Fitting a minibinder to a DUF503 domain-containing protein

This site on a bacterial DUF503 domain-containing protein mixes nonpolar side chains with polar groups across strands, loops and a stretch of helix. A binder has to cover the oily parts without stranding the groups that need hydrogen bonds.

Target sequence: MVIGYGMISLRIPESGSLKEKRSILSKIIKRTQNEFNVSIAEIGDLDNHKRATIGFAFVGNDSRFINGKVDHLLKFIDGLRIAEVTDSKIEIMVVADFLKDTDWEAGKYDEL

Starting binder: MEFRITVYAPQEGEERSFIVHSKNEETGRAGMIAFLLIHLREALPDASPEELLAEARRIAEEHGAEIERVR

Co-folded model of the target and the binder:
């Protein structure tokens, strides 16, 4: 299994409050979810209404495919024109045995 | 789908929780691992991928990691 993951730093120039930021991020996340099979969350800049740090993860079997998906995600978010991508940090990692061995049976999360 | 993911953040010295959005369970579980790795990379900027993954396993075994569907 291959995981392509990282952080995307956004500037949100039209946001004037944390409430407006939340609305804008909800739109970004929703549209991204419609276009990609991706895990996505706000992970940083939580109390800054002008910026956001978004974490993401793709999972698949092919590093080139995953790398292509990450590239498309970055272009997609920037292309929405409701936030500016100012930085990104990306890693692609082979974790085939990690997910199987670390389903962490102690927590019932596999029952989702 | 929305999941609450709780992982130990070494630089914070405490657990951190996130609301993670994904289409399915497999991608949601990948998100839990990725967000642990993101926080570990911040603490270990020079670690190799293998070292980072090994540390993530140790943190998850020692502190636990949780994923709970909330929607």
């Amino acid at each position: 299994m291959v995981i392509g993951y990282g952080m995307i730093s956004l500037r949100i120039p039209e946001s004037g409050s944390l409430k407006e930021k939340r609305s804008i991020l909800s739109k970004i996340i929703k549209r991204t979810q419609n276009e990609f099979n991706v895990s996505i969350a706000e992970i940083g800049d939580l109390d800054n209404h002008k910026r956001a740090t978004i974490g993401f993860a793709f999972v698949g079997n092919d590093s080139r495919f995953i790398n292509g998906k990450v590239d498309h995600l970055l272009k997609f978010i920037d292309g929405l024109r409701i936030a500016e991508v100012t930085d990104s940090k990306i890693e692609i990692m082979v974790v085939a045995d990690f997910l199987k061995d670390t389903d962490w049976e102690a927590g019932k999360y596999d029952e989702l | 789908m929305e999941f609450r993911i709780t992982v130990y953040a070494p630089q914070e010295g405490e657990e951190r929780s996130f609301i993670v959005h994904s289409k399915n369970e497999e991608t949601g579980r990948a998100g839990m691992i990725a967000f642990l790795l993101i926080h570990l990379r911040e603490a270990l900027p020079d670690a190799s991928p293998e070292e980072l993954l090994a540390e993530a396993r140790r943190i998850a075994e020692e502190h636990g990691a949780e994923i709970e569907r909330v929607r």

Every structure here is computed, and every verdict on binding is a prediction drawn from the modelled interface, not a measurement. Each variant is made from and compared with the baseline, the best design so far. Residues belong to the binder unless identified as the target's.

His21 rests against target Ile29 and Gln33, and its backbone hydrogen-bonds to target Gln33 and Ile40. Gly28 grazes target Ser39. Should we expect H21Q+G28N to leave binding intact, or change it? Change it for the worse, in the prediction. Gln21 keeps the histidine's contacts and Asn28 finds no steady partner, while Lys23, Arg29 and Phe35 each give up an interaction. The fit may have shifted, and the starting design remains the baseline.

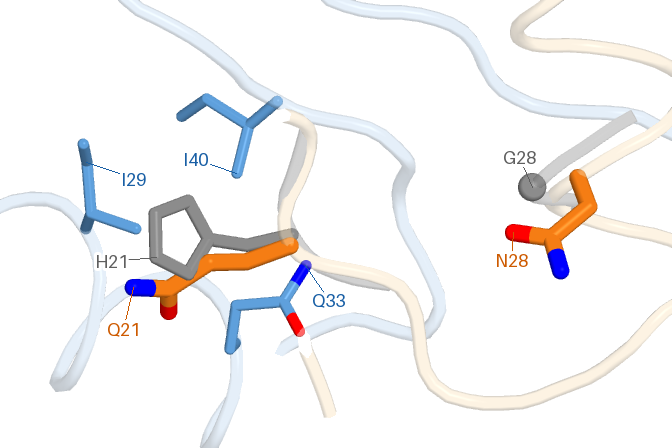
H21Q+G28N near target Ile29, Gln33 and Ile40, with old side chains gray, new ones orange and target residues blue. Each close-up shows one of several predicted models, with close polar atoms joined by dashes; the description keeps to bonds found in a majority of the models.

Val20 lies against target Ala41, and Ala65, in a loop, brushes target Trp104. Is predicted binding stronger or weaker with V20I+A65V? Neither; it is about equal. Ile20 only skims target Ser39, Ile40 and Ala41, and Val65 has no lasting contact. Gains and losses elsewhere may cancel, and the baseline stays.

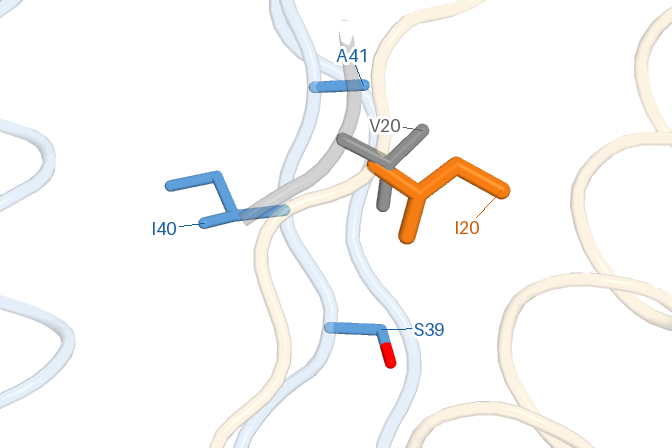
V20I beside target Ser39, Ile40 and Ala41.

Phe3 meets target Leu112, while Thr27, in the first helix, hydrogen-bonds to target Asn37 and touches target Val38 and Ser39. Where does F3Y+T27E belong: stronger binder, weaker binder, or no change? It is predicted to be much weaker, with no reliable bound arrangement. Burying a charge at position 27 could be costly, though the tyrosine may contribute.

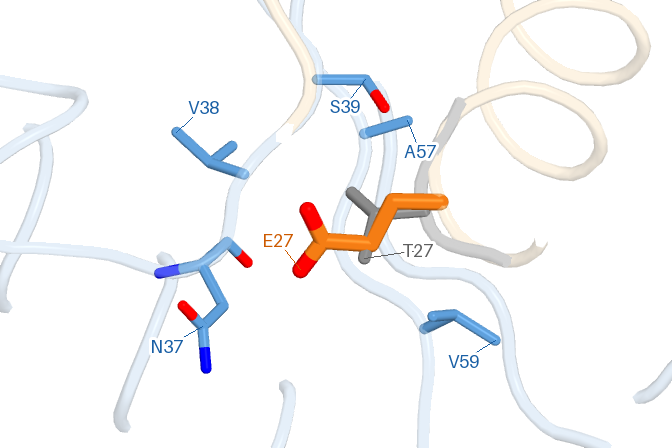
T27E among target Asn37, Val38, Ser39, Ala57 and Val59.

Glu25 touches target Leu112. Arg57, in the second helix, lies along target Phe98 and Thr102 and forms a salt bridge with target Asp101. If we make E25M+R57D, do we lose affinity? Yes, predicted affinity falls sharply, and the binder's placement becomes uncertain. Aspartate may be repelled by the acid that arginine paired with, but its effect is not isolated.

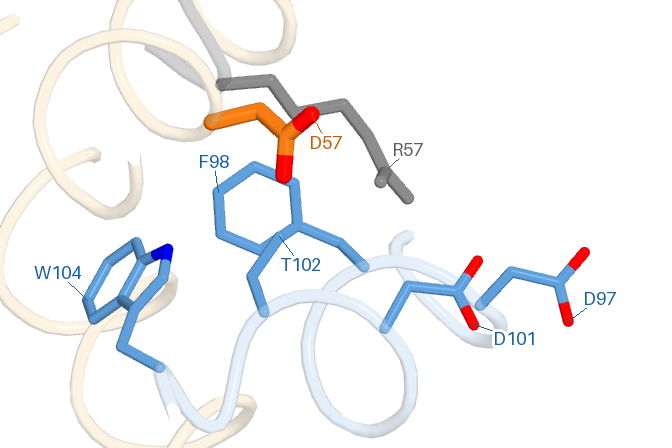
R57D overlaid on the baseline pose near target Phe98, Asp101 and Thr102.

Arg16, in the second strand, grazes target Ile43, and Glu25 meets target Leu112. Is R16P+E25L an upgrade? No, a large predicted downgrade, without a dependable complex. Proline lacks a backbone NH and may disrupt the strand, although losing the glutamate could also matter.

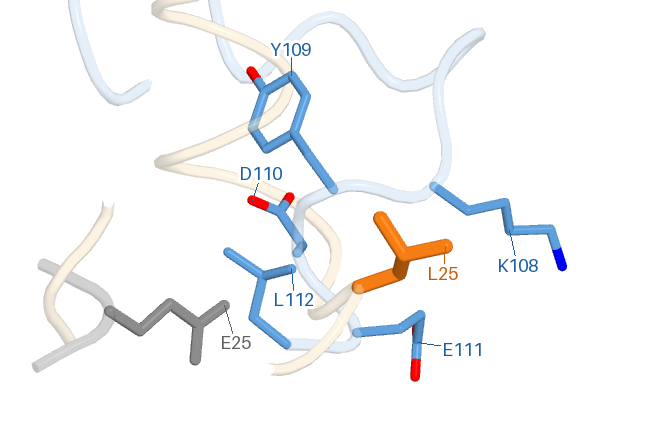
E25L overlaid on the baseline pose beside target Lys108 through Leu112.

Arg29, in the first helix, leans on target Tyr109, and Ala65 brushes target Trp104. Should we expect R29S+A65V to preserve binding or alter it? The prediction is a large change for the worse, with no convincing placement. A65V was tolerated alongside V20I, so suspicion falls on shortening the arginine.

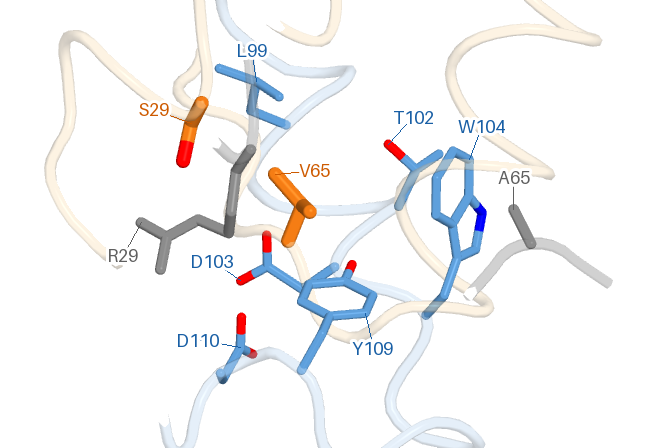
R29S+A65V overlaid on the baseline pose near target Trp104 and Tyr109.

His21 sits against target Ile29 and Gln33, while Arg41 forms a salt bridge with target Glu91. Which word suits binding after H21F+R41N, stronger or weaker? Far weaker, as computed, and the bound geometry is unresolved. Neutral asparagine cannot preserve the charge pair, a plausible cost that cannot be separated from the change of ring.

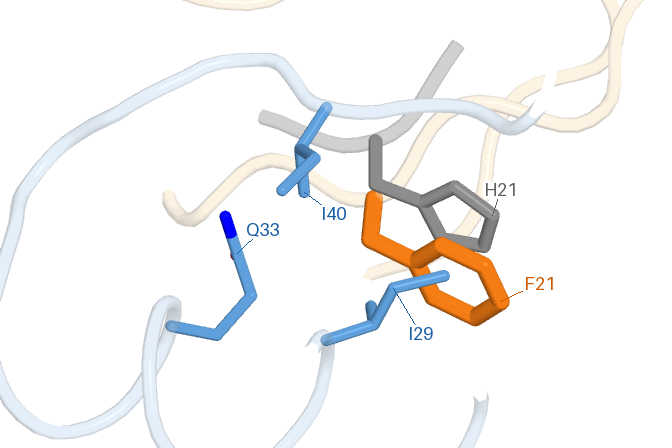
H21F beside target Ile29, Gln33 and Ile40.

H21R+R29E replaces that same histidine and the arginine resting on target Tyr109. Does it sort as stronger, weaker or unchanged? Much weaker in the prediction, with no trustworthy docking. Reversing the charge at position 29 near the target's acid-rich tail may hurt, as may a long, charged side chain at 21.

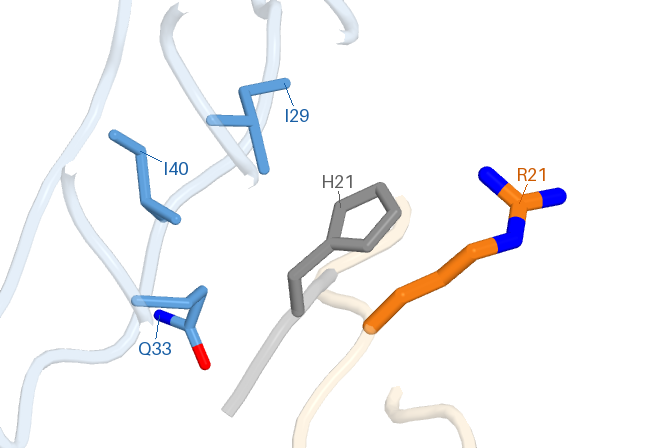
H21R overlaid on the baseline pose near target Ile29, Gln33 and Ile40.

Glu25 contacts target Leu112, whereas Arg69, in the third strand, has no regular target partner. Does E25Y+R69E cost affinity? Yes, modelled affinity drops steeply, and no clear binding mode emerges. The contacts do not explain why. Every replacement of Glu25 has fared badly, but always in company.

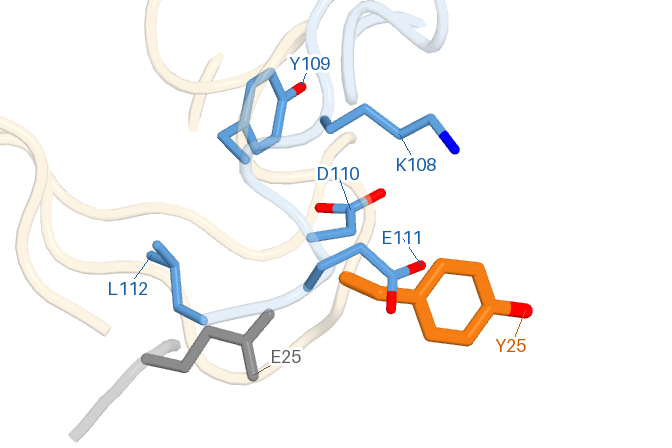
E25Y overlaid on the baseline pose beside target Lys108 through Leu112.

Phe18, in the second strand, covers target Ile43, and Ala60, in the second helix, touches target Trp104. Is F18Y+A60I an upgrade? Yes, a large predicted upgrade, and it becomes the baseline. Tyr18 keeps the ring's contact, while Ile60 reaches target Phe98 as well as Trp104. The larger aliphatic group probably fills space beside those aromatics, though neither substitution is tested alone.

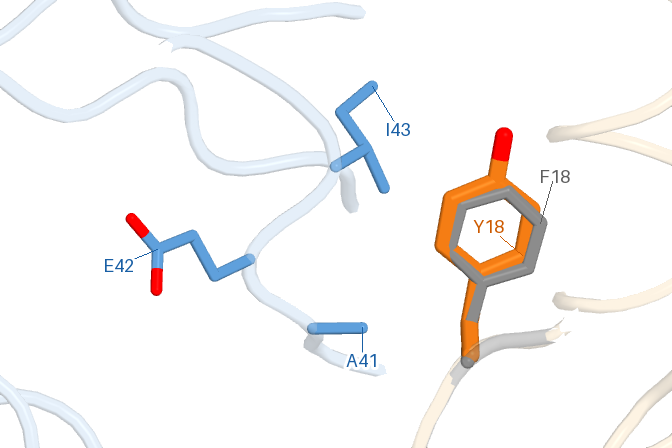
F18Y beside target Ala41, Glu42 and Ile43.

Ser22 now touches target Ser39 and makes a backbone hydrogen bond to target Gln33. Thr27 still hydrogen-bonds to target Asn37 and meets target Val38 and Ser39. Should S22A+T27L leave binding intact, or change it? It changes predicted binding for the better, and both substitutions carry forward. Those hydrogen bonds go, but Ala22 stays on target Ser39. Leu27 nestles against target Asn37, Val38 and Ser39, with a backbone hydrogen bond to the last. Nonpolar packing may more than repay the lost polar interactions.

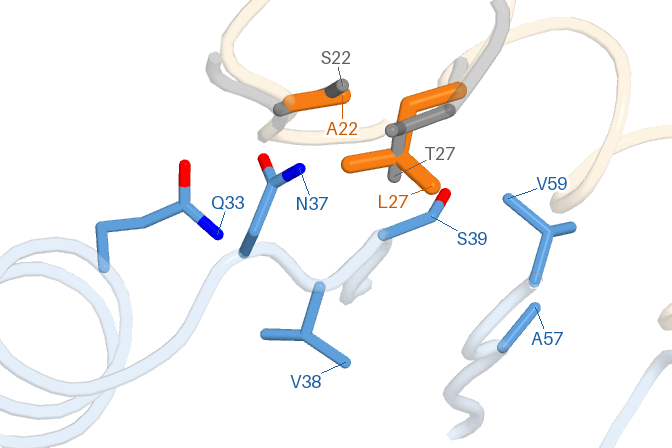
S22A+T27L near target Gln33, Asn37, Val38 and Ser39.

Phe35, in the first helix, spreads over target Ala41, Ile43, Gly55 and Phe56. Arg57 by now only skims target Asp97 and Phe98. Is F35V+R57S a stronger binder, a weaker one, or no different? A stronger one by prediction, and the new baseline. Val35 just reaches target Ile43, Ser57 grazes target Phe98, and the backbone hydrogen bond to target Ser39 passes from Leu27 to Gly31. Reduced contact does not explain the gain; perhaps less bulk lets the helix settle differently.

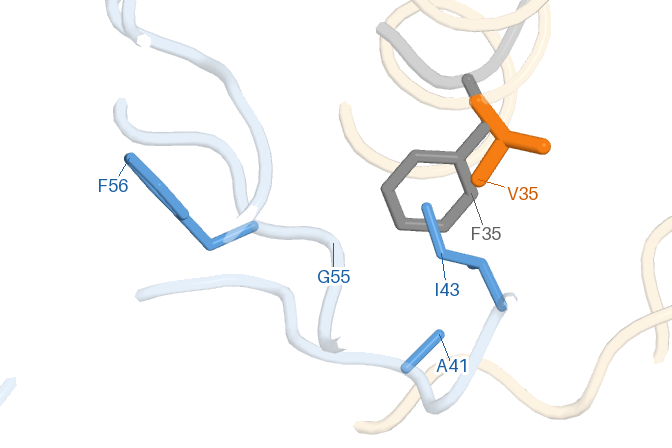
F35V near target Ala41, Ile43, Gly55 and Phe56.

Leu27 covers target Asn37, Val38 and Ser39, and Leu37 meets target Tyr5. If we make L27N+L37I, do we lose affinity? Yes, computed affinity falls a long way. Asn27 trades its packing for hydrogen bonds to target Asn37 and, through its backbone, target Ser39. Ile37 keeps target Tyr5 and adds target Met93, which Leu52 releases. The lost packing at 27 seems the likelier cause.

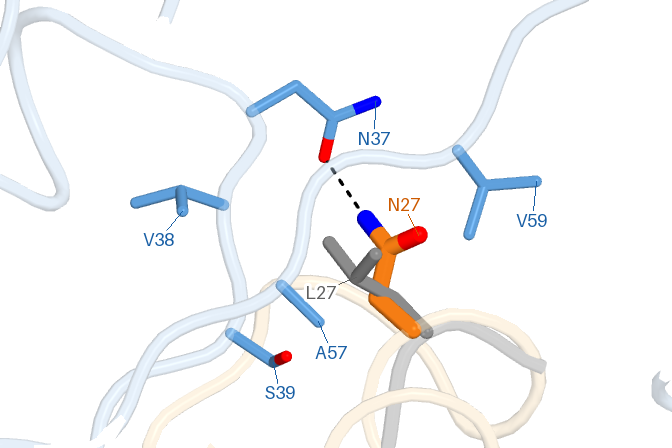
L27N among target Asn37, Val38, Ser39, Ala57 and Val59.

Tyr18 lies on target Ile43, while Glu61 makes no consistent target contact. Is Y18V+E61D an upgrade? No, a severe predicted downgrade. Val18 only brushes target Ala41, Glu42 and Ile43, and Asp61 remains unengaged. Valine is probably too short to replace the ring, and His21, Leu27 and Pro49 also lose some packing.

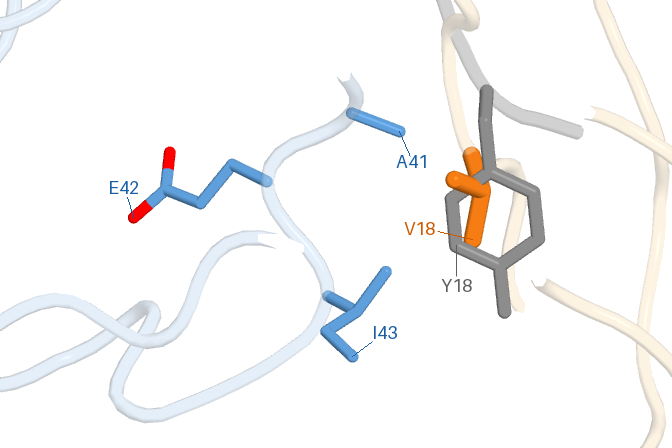
Y18V beside target Ala41, Glu42 and Ile43.

Arg29 now rests on target Trp104, and Ala56 on target Phe98. Should we expect binding to hold steady or shift with R29S+A56L? It is predicted to worsen greatly, leaving no credible complex. Serine may be too short to reach the tryptophan, and leucine may crowd the phenylalanine. Both variants carrying R29S fare poorly, which suggests that the arginine matters.

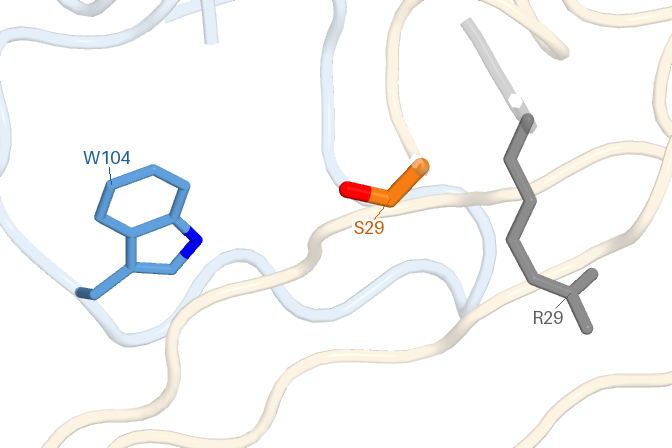
R29S beside target Trp104.

Y18M+L27H replaces the ring on target Ile43 and the leucine across target Asn37, Val38 and Ser39. Stronger or weaker? Modelled binding is far weaker. Met18 makes only glancing contact with target Glu42 and Ile43. His27 hydrogen-bonds to target Asn37 and, through its backbone, target Ser39, but packs against the asparagine alone. Thinner nonpolar coverage at both positions is a plausible reason.

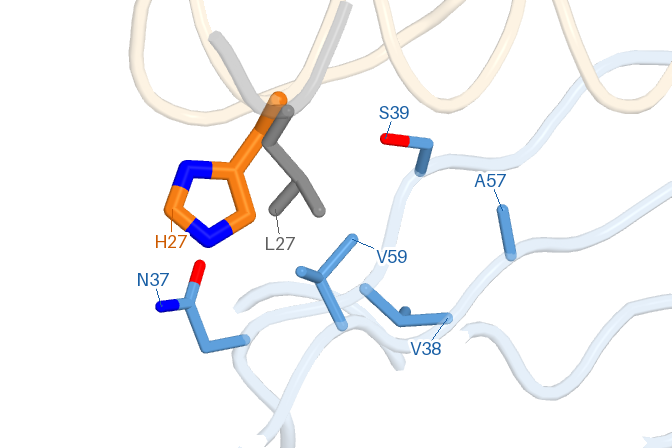
L27H among target Asn37, Val38, Ser39, Ala57 and Val59.

Tyr18 contacts target Ile43, and Met32, in the first helix, has no steady target partner in this baseline. Does Y18F+M32R count as stronger, weaker or unchanged? Much weaker, according to the prediction, with no secure placement. Phe18 sat on target Ile43 in the starting design, so Arg32 is the likelier culprit, perhaps because its charge disturbs the binder's own packing.

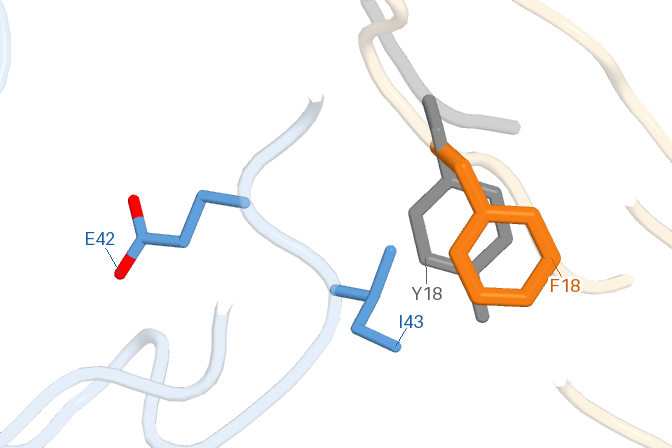
Y18F overlaid on the baseline pose near target Glu42 and Ile43.

The best design overall carries F18Y+S22A+T27L+F35V+R57S+A60I. It ranks far above the start, and its interface is predicted with confidence.

Final sequence: MEFRITVYAPQEGEERSYIVHAKNEELGRAGMIAVLLIHLREALPDASPEELLAEASRIIEEHGAEIERVR

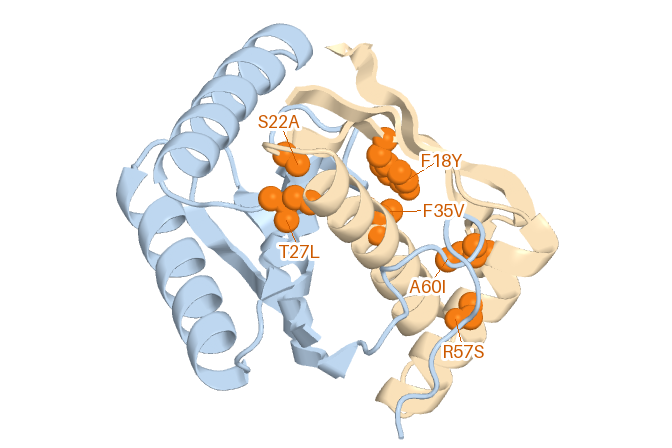
The whole final complex, with the target pale blue, the binder pale orange and side chains that differ from the start as orange spheres.

The predictions favor broad nonpolar packing supported by well-placed polar links. In the second strand, that means an aromatic ring at 18 over target Ile43, His21 pairing its backbone with target Ile40, and a small residue at 22. In the first helix, they favor leucine at 27 across target Asn37 to Ser39 and arginine at 29 against target Trp104, while valine suffices at 35. Ile33 covers target Phe98 and Leu99, the trio of Ala34, Leu37 and Ile38 gathers on target Tyr5, and Arg41 pairs with target Glu91. The second helix offers aliphatic groups, with Pro49, Leu52 and Leu53 on target Met93, and Ala56 and Ile60 on target Phe98.

The predictions disfavor polar or charged replacements for Leu27, losing the ring at 18, replacing Glu25, Arg29 or Arg41, proline at 16 and arginine at 32. Because the substitutions come in pairs, each single-position preference remains an inference.